Mutating a nanobody against a Piscinibacter cupredoxin domain-containing protein

The surface this nanobody covers is made mostly of loops, with nonpolar side chains lying among polar and charged ones. It belongs to a cupredoxin domain-containing protein from an unclassified Piscinibacter.

Target sequence: METRTMMTTARHWVAALMALHTLPAQAGDHVVPQKGNAFAVKRLEIRVGDTVRFLNLDPVPHNAFSLSPGNPFDTKILTKGESRDISFDNPGIVDIECAIHPGMQMSIEVRR

Starting nanobody: EVQLVESGGGLVQAGGSLRLSCVASGITIRDHYMAWYRQPPGNERDWVATIKGTLTLYADSVKGRFTVSRDNAKNTLYLQMNSLEPEDTATYYCWDSQSRIWGQGTLVTVSS

In silico complex, binder last:
């Protein structure tokens, strides 16, 4: 009894429920601490539309400002523990300084 | 050529007052972050005060005694120093954040 049953194993591959979604390009959160009269990050690479948070960890005031033509800005004064978010909407190299402390500087490369 | 020229330093007795001037040429300082620094003998330059527009900031050691101001018509930055103490003895420097130029300094000596 029970002759060979040729079982055709037509298996339906369950499509993976996990779609590989590249998340929509959303403003990336980058944090640049200010400590020891310095930006803790000297060079940062971001994409157009990304946001950078400048966070003052020093007891003295700082700002972060740029005169770079594609991305001019001024965080205004940040006291200890204050932060400010800056959006970078144009590609290029952005030179950033503290207007209070000479030599306190960094650069951000904004890529398409 | 951008220059900052300080004047008004001198010898003063403790409790006295001096007014320092910093005349800018080659730039207009109206909306710049500008600062006073001081270098006590044998020490590094220390931040004293910053001005931008109506914003003024002071180091804790000079709050209530020193006042930074600016006369845009004369392109001149001032530091009014009252209730001077021997610890205020230093060479005082004016600094412009946007041009990154220092003045040559003016010596203040406060005697006991």
């Amino acid at each position: 009894m029970e002759t060979r049953t040729m079982m055709t194993t037509a298996r339906h591959w369950v499509a993976a429920l996990m779609a590989l979604h590249t998340l929509p390009a959303q403003a990336g959160d980058h944090v640049v601490p200010q400590k020891g009269n310095a930006f803790a990050v000297k060079r940062l690479e971001i994409r157009v539309g990304d946001t950078v948070r400048f966070l003052n960890l020093d007891p003295v005031p700082h700002n972060a400002f740029s005169l770079s033509p594609g991305n001019p800005f001024d965080t205004k004064i940040l006291t200890k523990g204050e932060s400010r978010d800056i959006s970078f909407d144009n590609p290029g190299i952005v030179d950033i300084e503290c207007a209070i402390h000479p030599g306190m500087q960094m650069s951000i490369e904004v890529r398409r | 050529e951008v220059q900052l020229v300080e004047s008004g330093g001198g010898l003063v007795q403790a409790g006295g007052s001096l007014r320092l001037s910093c005349v800018a040429s080659g730039i207009t300082i109206r909306d710049h972050y500008m600062a006073w620094y001081r270098q006590p003998p044998g020490n590094e330059r220390d931040w004293v005060a910053t001005i931008k527009g109506t914003l003024t900031l002071y180091a804790d050691s000079v709050k209530g005694r020193f006042t930074v101001s600016r006369d845009n018509a004369k392109n001149t930055l001032y530091l009014q120093m009252n209730s001077l103490e021997p610890e205020d003895t230093a060479t005082y420097y004016c600094w412009d954040s946007q041009s990154r130029i220092w003045g040559q300094g003016t010596l203040v000596t406060v005697s006991s």

All structures and binding effects here are computed estimates that await experimental confirmation. Each candidate is made from the template, the best design so far, and compared with it. Numbering is sequential along each chain, and residues are the binder's unless labelled as the target's.

Tyr33 in CDR1 hydrogen-bonds to target Asn63 and Asp74. In CDR3, Ser97 touches target Ala99 and Arg100 forms a salt bridge with target Glu97. Does a candidate with glutamine, tyrosine and lysine in their respective places lose affinity?

Result: Yes, predicted affinity is lost. No reliable pose emerges, and the mutations cannot be judged separately.

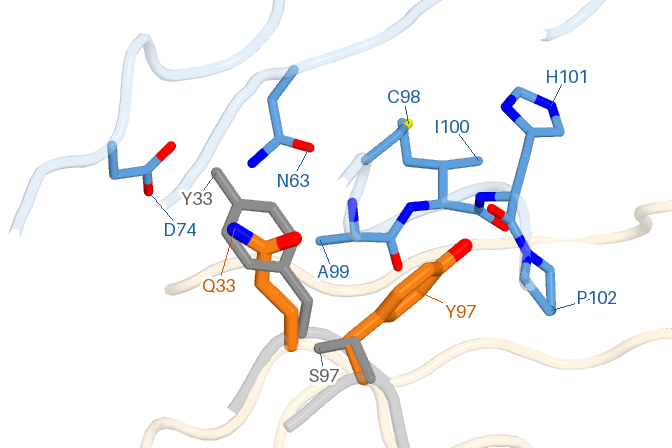
Glutamine in place of Tyr33 and tyrosine in place of Ser97 are overlaid on the template's pose, with old side chains gray, new ones orange, and target residues, including Asn63, Asp74 and Ala99, blue. Here and below, any dashes link polar atoms that lie close in one sampled model; the discussion ignores those that don't recur across predictions.

Leu57 in CDR2 rests against target Pro61 and Ile77. With only tryptophan in place of Leu57, how would affinity compare?

Result: Predicted affinity is comparable, so the template stays. Tryptophan touches target Ile77 but not Pro61, and Leu55 loses its contact, so the bulk seems to add nothing.

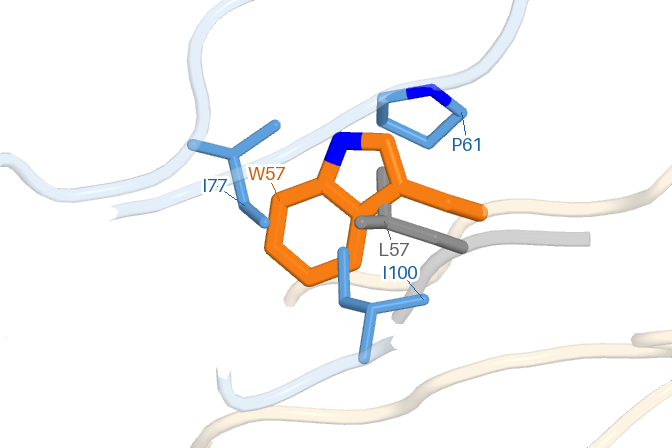
Tryptophan in place of Leu57, with target Pro61 and Ile77.

Leu55 in CDR2 touches target Ile77, while Tyr33 and Ser97 both meet target Ala99. Is a candidate with arginine in place of Tyr33, methionine in place of Leu55 and tyrosine in place of Ser97 worth pursuing?

Result: No, it is predicted to bind worse. Its placement is too uncertain to show why.

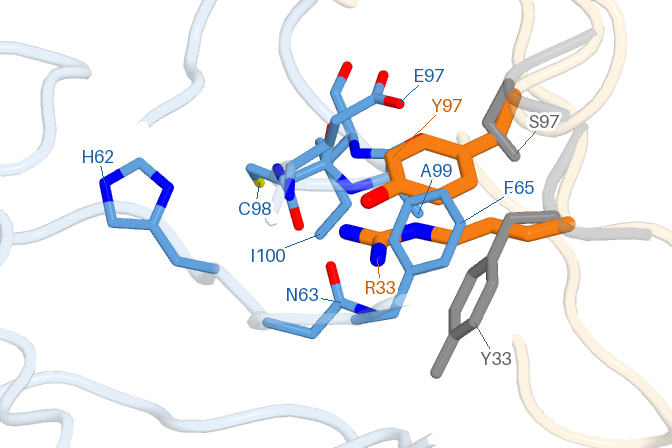
Arg33 and Tyr97 overlaid on the template's pose, with target Asn63 and Ala99.

Does methionine in place of Tyr33, the partner of target Asn63 and Asp74, weaken or strengthen the association?

Result: It weakens the modelled association and leaves no dependable pose. Methionine probably cannot replace the ring's packing and the hydroxyl's hydrogen bonds.

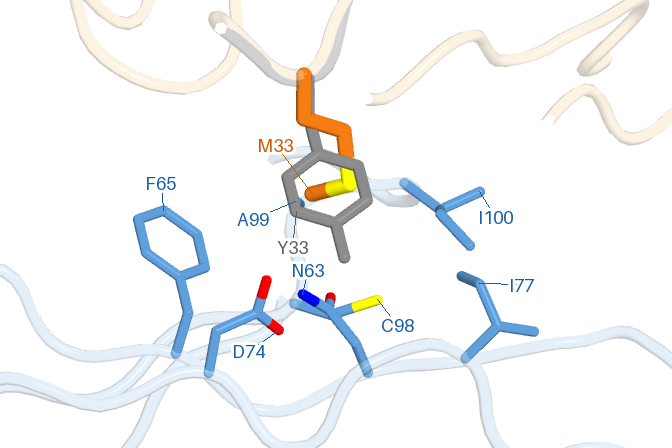
Met33 overlaid on the template's pose, with target Asn63 and Asp74.

His32 in CDR1 has no steady contact, Leu55 touches target Ile77, and Gln98 in CDR3 touches target Leu67. Do arginine, tryptophan and tyrosine in their respective places favour or disfavour binding?

Result: They favour predicted binding, and this becomes the template. Tyr98 lies against target Phe65 and Leu67, Arg32 and Trp55 make no lasting contact, and Arg100 gains a hydrogen bond to target Gln105. Aromatic packing at 98 is a plausible cause, though not isolated here.

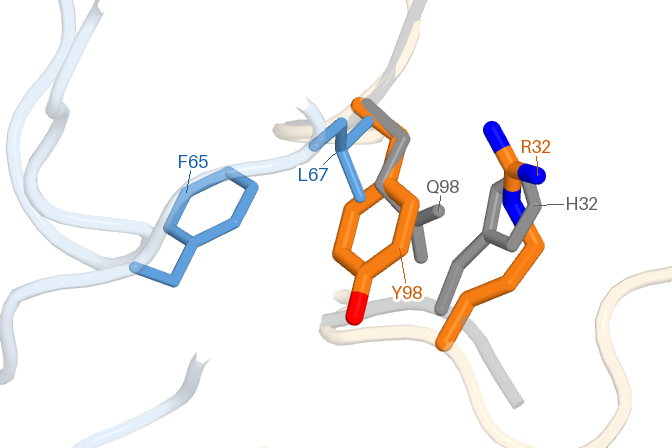
Tyrosine in place of Gln98 and arginine in place of His32, with target Phe65 and Leu67.

Tyr33 sits against target Asn63, Asp74 and Ala99. Does the candidate with tryptophan in its place lose affinity?

Result: Yes, computed affinity falls, and the pose is uncertain. An aromatic ring alone is apparently not enough.

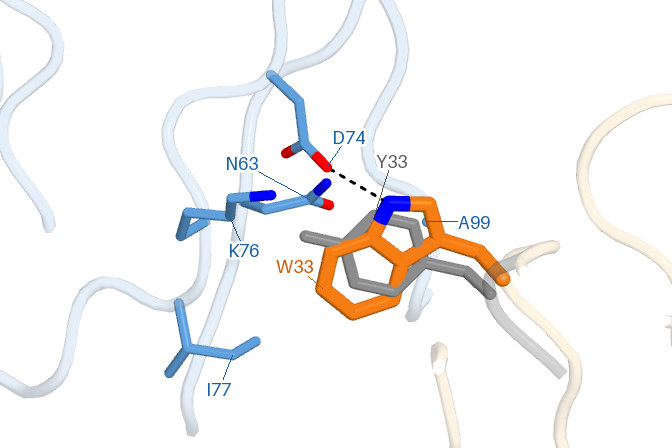
Tryptophan in place of Tyr33, with target Asn63, Asp74 and Ala99.

Arg100 pairs with target Glu97 and hydrogen-bonds to target Gln105. Imagine histidine in its place: how would affinity compare?

Result: Predicted affinity is higher, and the mutation is kept. His100 hydrogen-bonds to target Glu97, without the salt bridge or the bond to target Gln105. These contacts do not explain the gain.

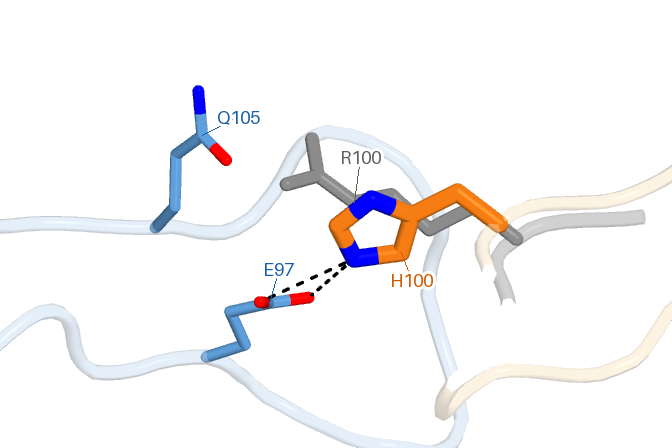
Histidine in place of Arg100, with target Glu97 and Gln105.

Tyr33 bonds to target Asn63 and Asp74, Trp55 now touches target Ile77, and Tyr98 covers target Phe65 and Leu67. Is serine in place of Tyr33, with leucine in place of both Trp55 and Tyr98, worth pursuing?

Result: No, it is expected to bind far worse. No settled pose appears, possibly because both tyrosines are gone.

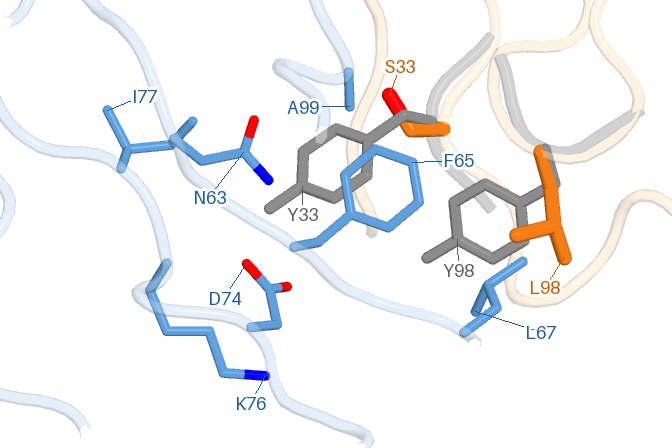
Ser33 and Leu98 overlaid on the template's pose, with target Phe65, Leu67 and Asp74.

Does serine in place of Tyr98, which lies on target Phe65 and Leu67, weaken or strengthen the association?

Result: It greatly weakens the predicted association, and the pose is unreliable. Serine is probably too small and polar to cover this hydrophobic patch.

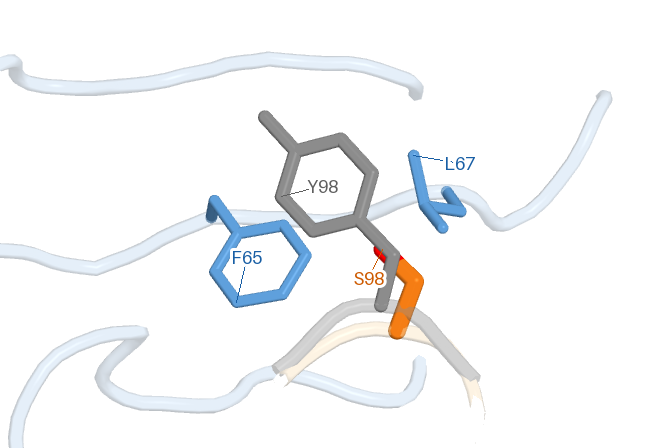
Serine in place of Tyr98, with target Phe65 and Leu67.

Tyr33 bonds to target Asn63 and Asp74, Leu57 meets target Pro61, and Ser97 meets target Ala99. Do proline, serine and valine in their respective places favour binding?

Result: They strongly disfavour modelled binding. No trustworthy pose is found, and losing Tyr33 is likely part of the cause.

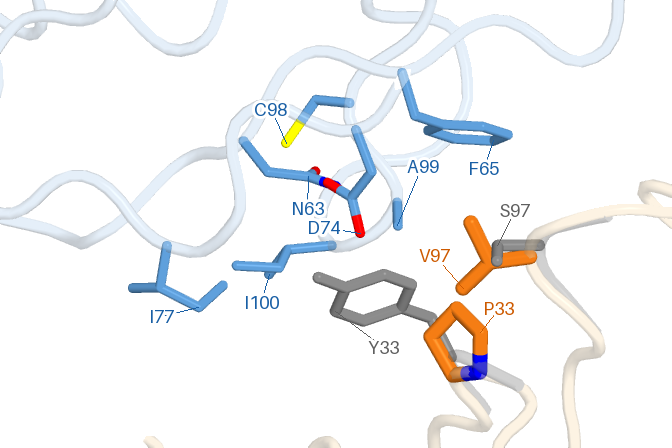
Pro33 and Val97 overlaid on the template's pose, with target Asn63, Asp74 and Ala99.

Trp55, Leu57 and Ser97 touch target Ile77, Pro61 and Ala99, respectively. Does a candidate with isoleucine, phenylalanine and proline in their places lose affinity?

Result: No, predicted affinity is preserved, and the template stays. Ile55 has no steady partner, Phe57 spans target Pro61 and Ile77, Pro97 meets target Ala99, and Trp95 gains contact with target His101. The changes may be individually mild or may offset one another.

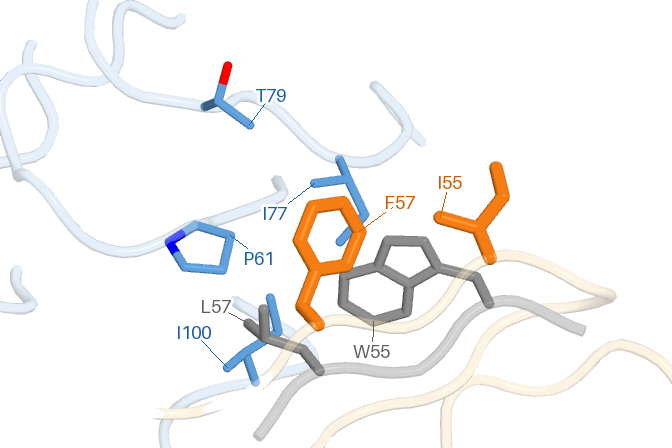
Phenylalanine in place of Leu57 and isoleucine in place of Trp55, with target Pro61 and Ile77.

Ser97 rests on target Ala99. How would affinity compare with only alanine in its place?

Result: Computed affinity is higher, and Ala97 joins the template. It touches the same residue, so shedding the hydroxyl probably suits this nonpolar contact.

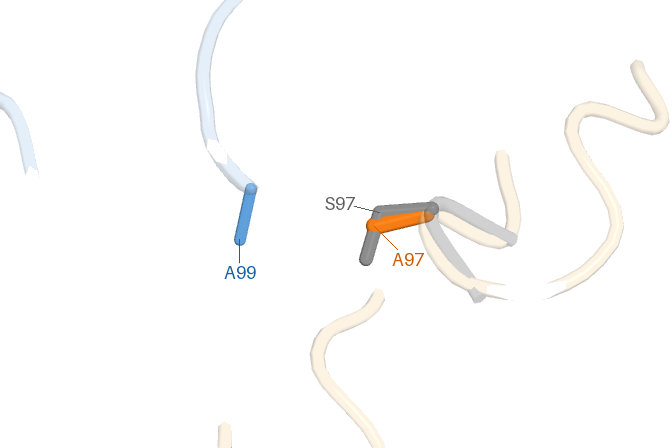
Alanine in place of Ser97, with target Ala99.

Arg32 has no steady contact, Trp55 touches target Ile77, and His100 bonds to target Glu97. Is a candidate with histidine, leucine and lysine in their respective places worth pursuing?

Result: Not for binding, which is predicted to be about unchanged, so the template stays. His32 remains free, Leu55 touches target Ile77, and Lys100 forms a salt bridge with target Glu97. Restoring the original residues at 32 and 55 seems to cost little, unless lysine compensates.

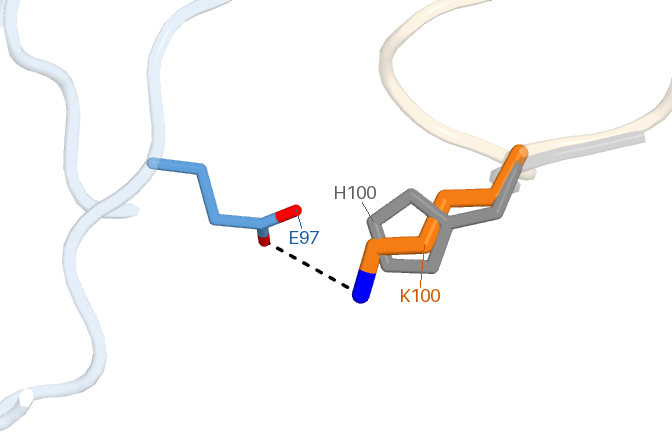
Lysine in place of His100, with target Glu97.

Does valine in place of Ala97, the neighbour of target Ala99, weaken or strengthen the association?

Result: It sharply weakens the modelled association. Valine touches target Phe65 as well as Ala99, but Trp95 loses contact with target Ala99, and Lys52 no longer lies near target Lys76. The branched side chain may wedge a snug interface apart.

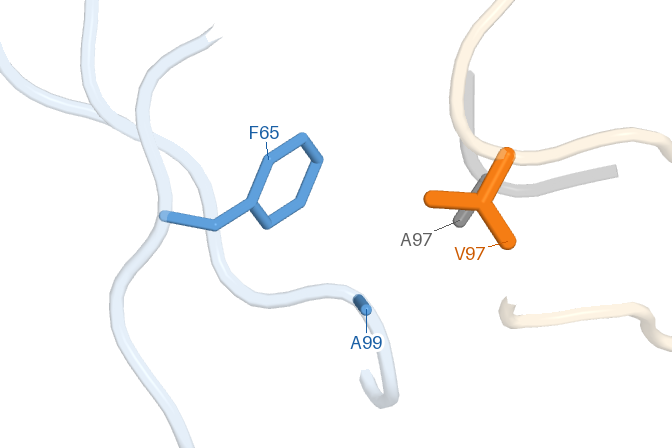
Valine in place of Ala97, with target Phe65 and Ala99.

In this template, Tyr33 bonds to target Asp74 and leans on target Ala99. Does arginine in its place favour or disfavour binding?

Result: It strongly disfavours predicted binding. The binder adopts a different pose, with Arg33 forming a salt bridge to target Glu97 and a hydrogen bond to the backbone of target Cys98. These apparently cannot make up for the tyrosine's fit.

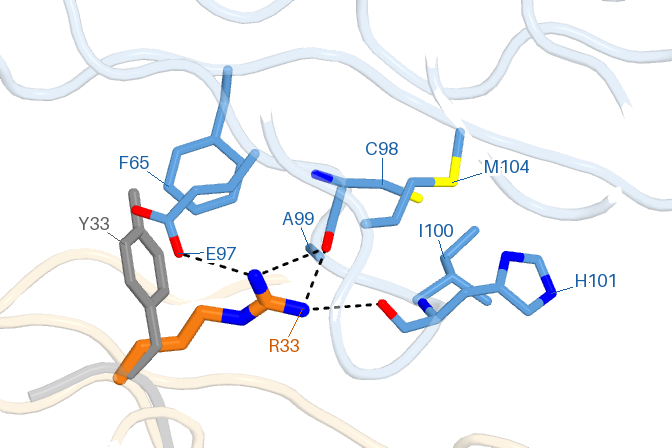
Arginine in place of Tyr33, with the template overlaid on the new pose beside target Glu97 and Cys98.

Tyr33 bonds to target Asp74, Leu57 touches target Pro61 and Ile77, and Tyr98 covers target Phe65 and Leu67. Is affinity lost with alanine, isoleucine and phenylalanine in their respective places?

Result: Yes, predicted affinity drops steeply, with no convincing pose. Removing Tyr33 could account for this, so the two conservative mutations cannot be judged.

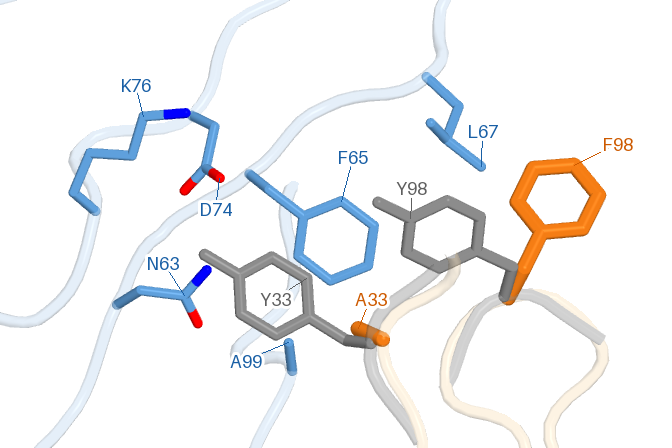
Ala33 and Phe98 overlaid on the template's pose, with target Phe65, Leu67 and Asp74.

Tyr33 and His100 bond to target Asp74 and Glu97, respectively, and Tyr98 covers target Phe65 and Leu67. How would affinity compare with phenylalanine in place of Tyr33, valine in place of Tyr98 and arginine in place of His100?

Result: Expected affinity is much lower. The pose shifts, Phe33 retains only target Ala99, and neither Val98 nor Arg100 holds a contact. The missing hydroxyl at 33 and ring at 98 may both contribute.

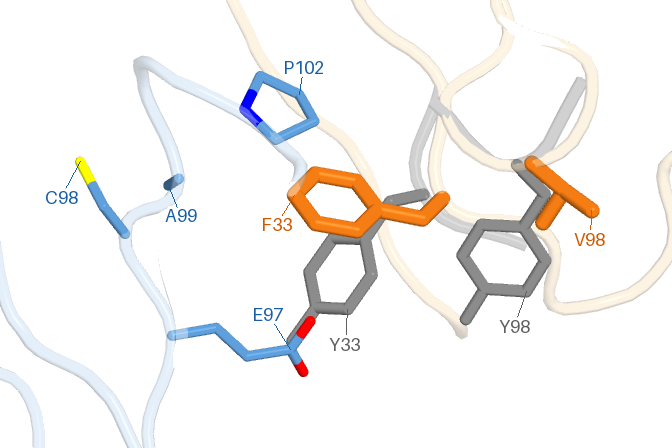
Phe33 and Val98, with the template overlaid on the new pose beside target Glu97 and Ala99.

Met34 in CDR1 has no steady contact, Trp55 touches target Ile77, and Leu57 touches target Pro61 and Ile77. Is a candidate with isoleucine, serine and proline in their respective places worth pursuing?

Result: Yes, it is predicted to bind better and becomes the template. Ile34 makes no lasting contact, Ser55 only grazes target Ile77, and Pro57 keeps both of leucine's partners. Proline might stiffen CDR2, but the contacts leave the gain unexplained, and no mutation is isolated.

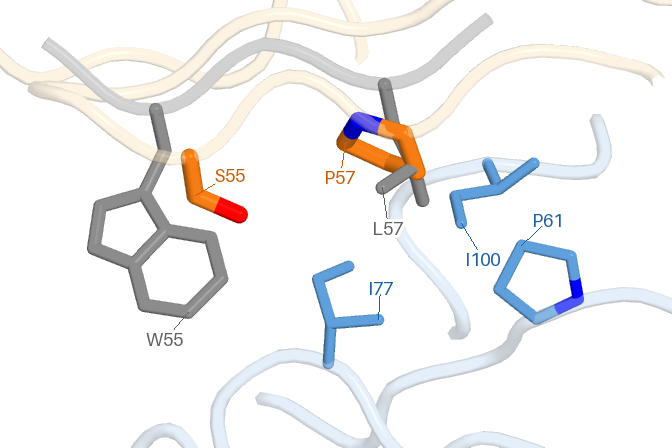
Proline in place of Leu57 and serine in place of Trp55, with target Pro61 and Ile77.

This candidate is the best overall and is predicted to bind far better than the starting nanobody. It carries the new residues Arg32, Ile34, Ser55, Pro57, Ala97, Tyr98 and His100.

Final sequence: EVQLVESGGGLVQAGGSLRLSCVASGITIRDRYIAWYRQPPGNERDWVATIKGTSTPYADSVKGRFTVSRDNAKNTLYLQMNSLEPEDTATYYCWDAYSHIWGQGTLVTVSS

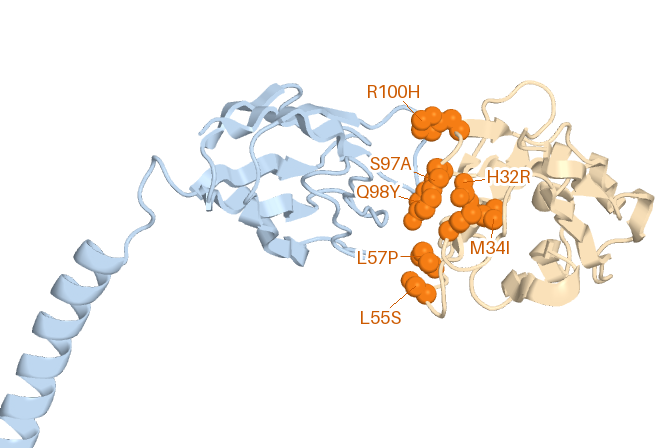
The final complex, with the target pale blue, the binder pale orange, and side chains that differ from the start as orange spheres.

The predictions favour a binder with two well-placed tyrosines: Tyr33 to hydrogen-bond with target Asn63 and Asp74, and Tyr98 to cover target Phe65 and Leu67. They prefer small, nonpolar alanine at 97 against target Ala99, and histidine over arginine at 100 facing target Glu97, although lysine may also serve. Tyr37, Trp47, Trp95 and Trp102 supply aromatic contacts around target Pro61, Ile100 and Pro102, but no candidate tests them.

Positions 55 and 57 appear tolerant of varied side chains, with serine and proline favoured in combination with Ile34, and extra bulk there brings no clear benefit. The predictions argue against replacing Tyr33, shrinking Tyr98, or crowding position 97 with a branched side chain such as valine.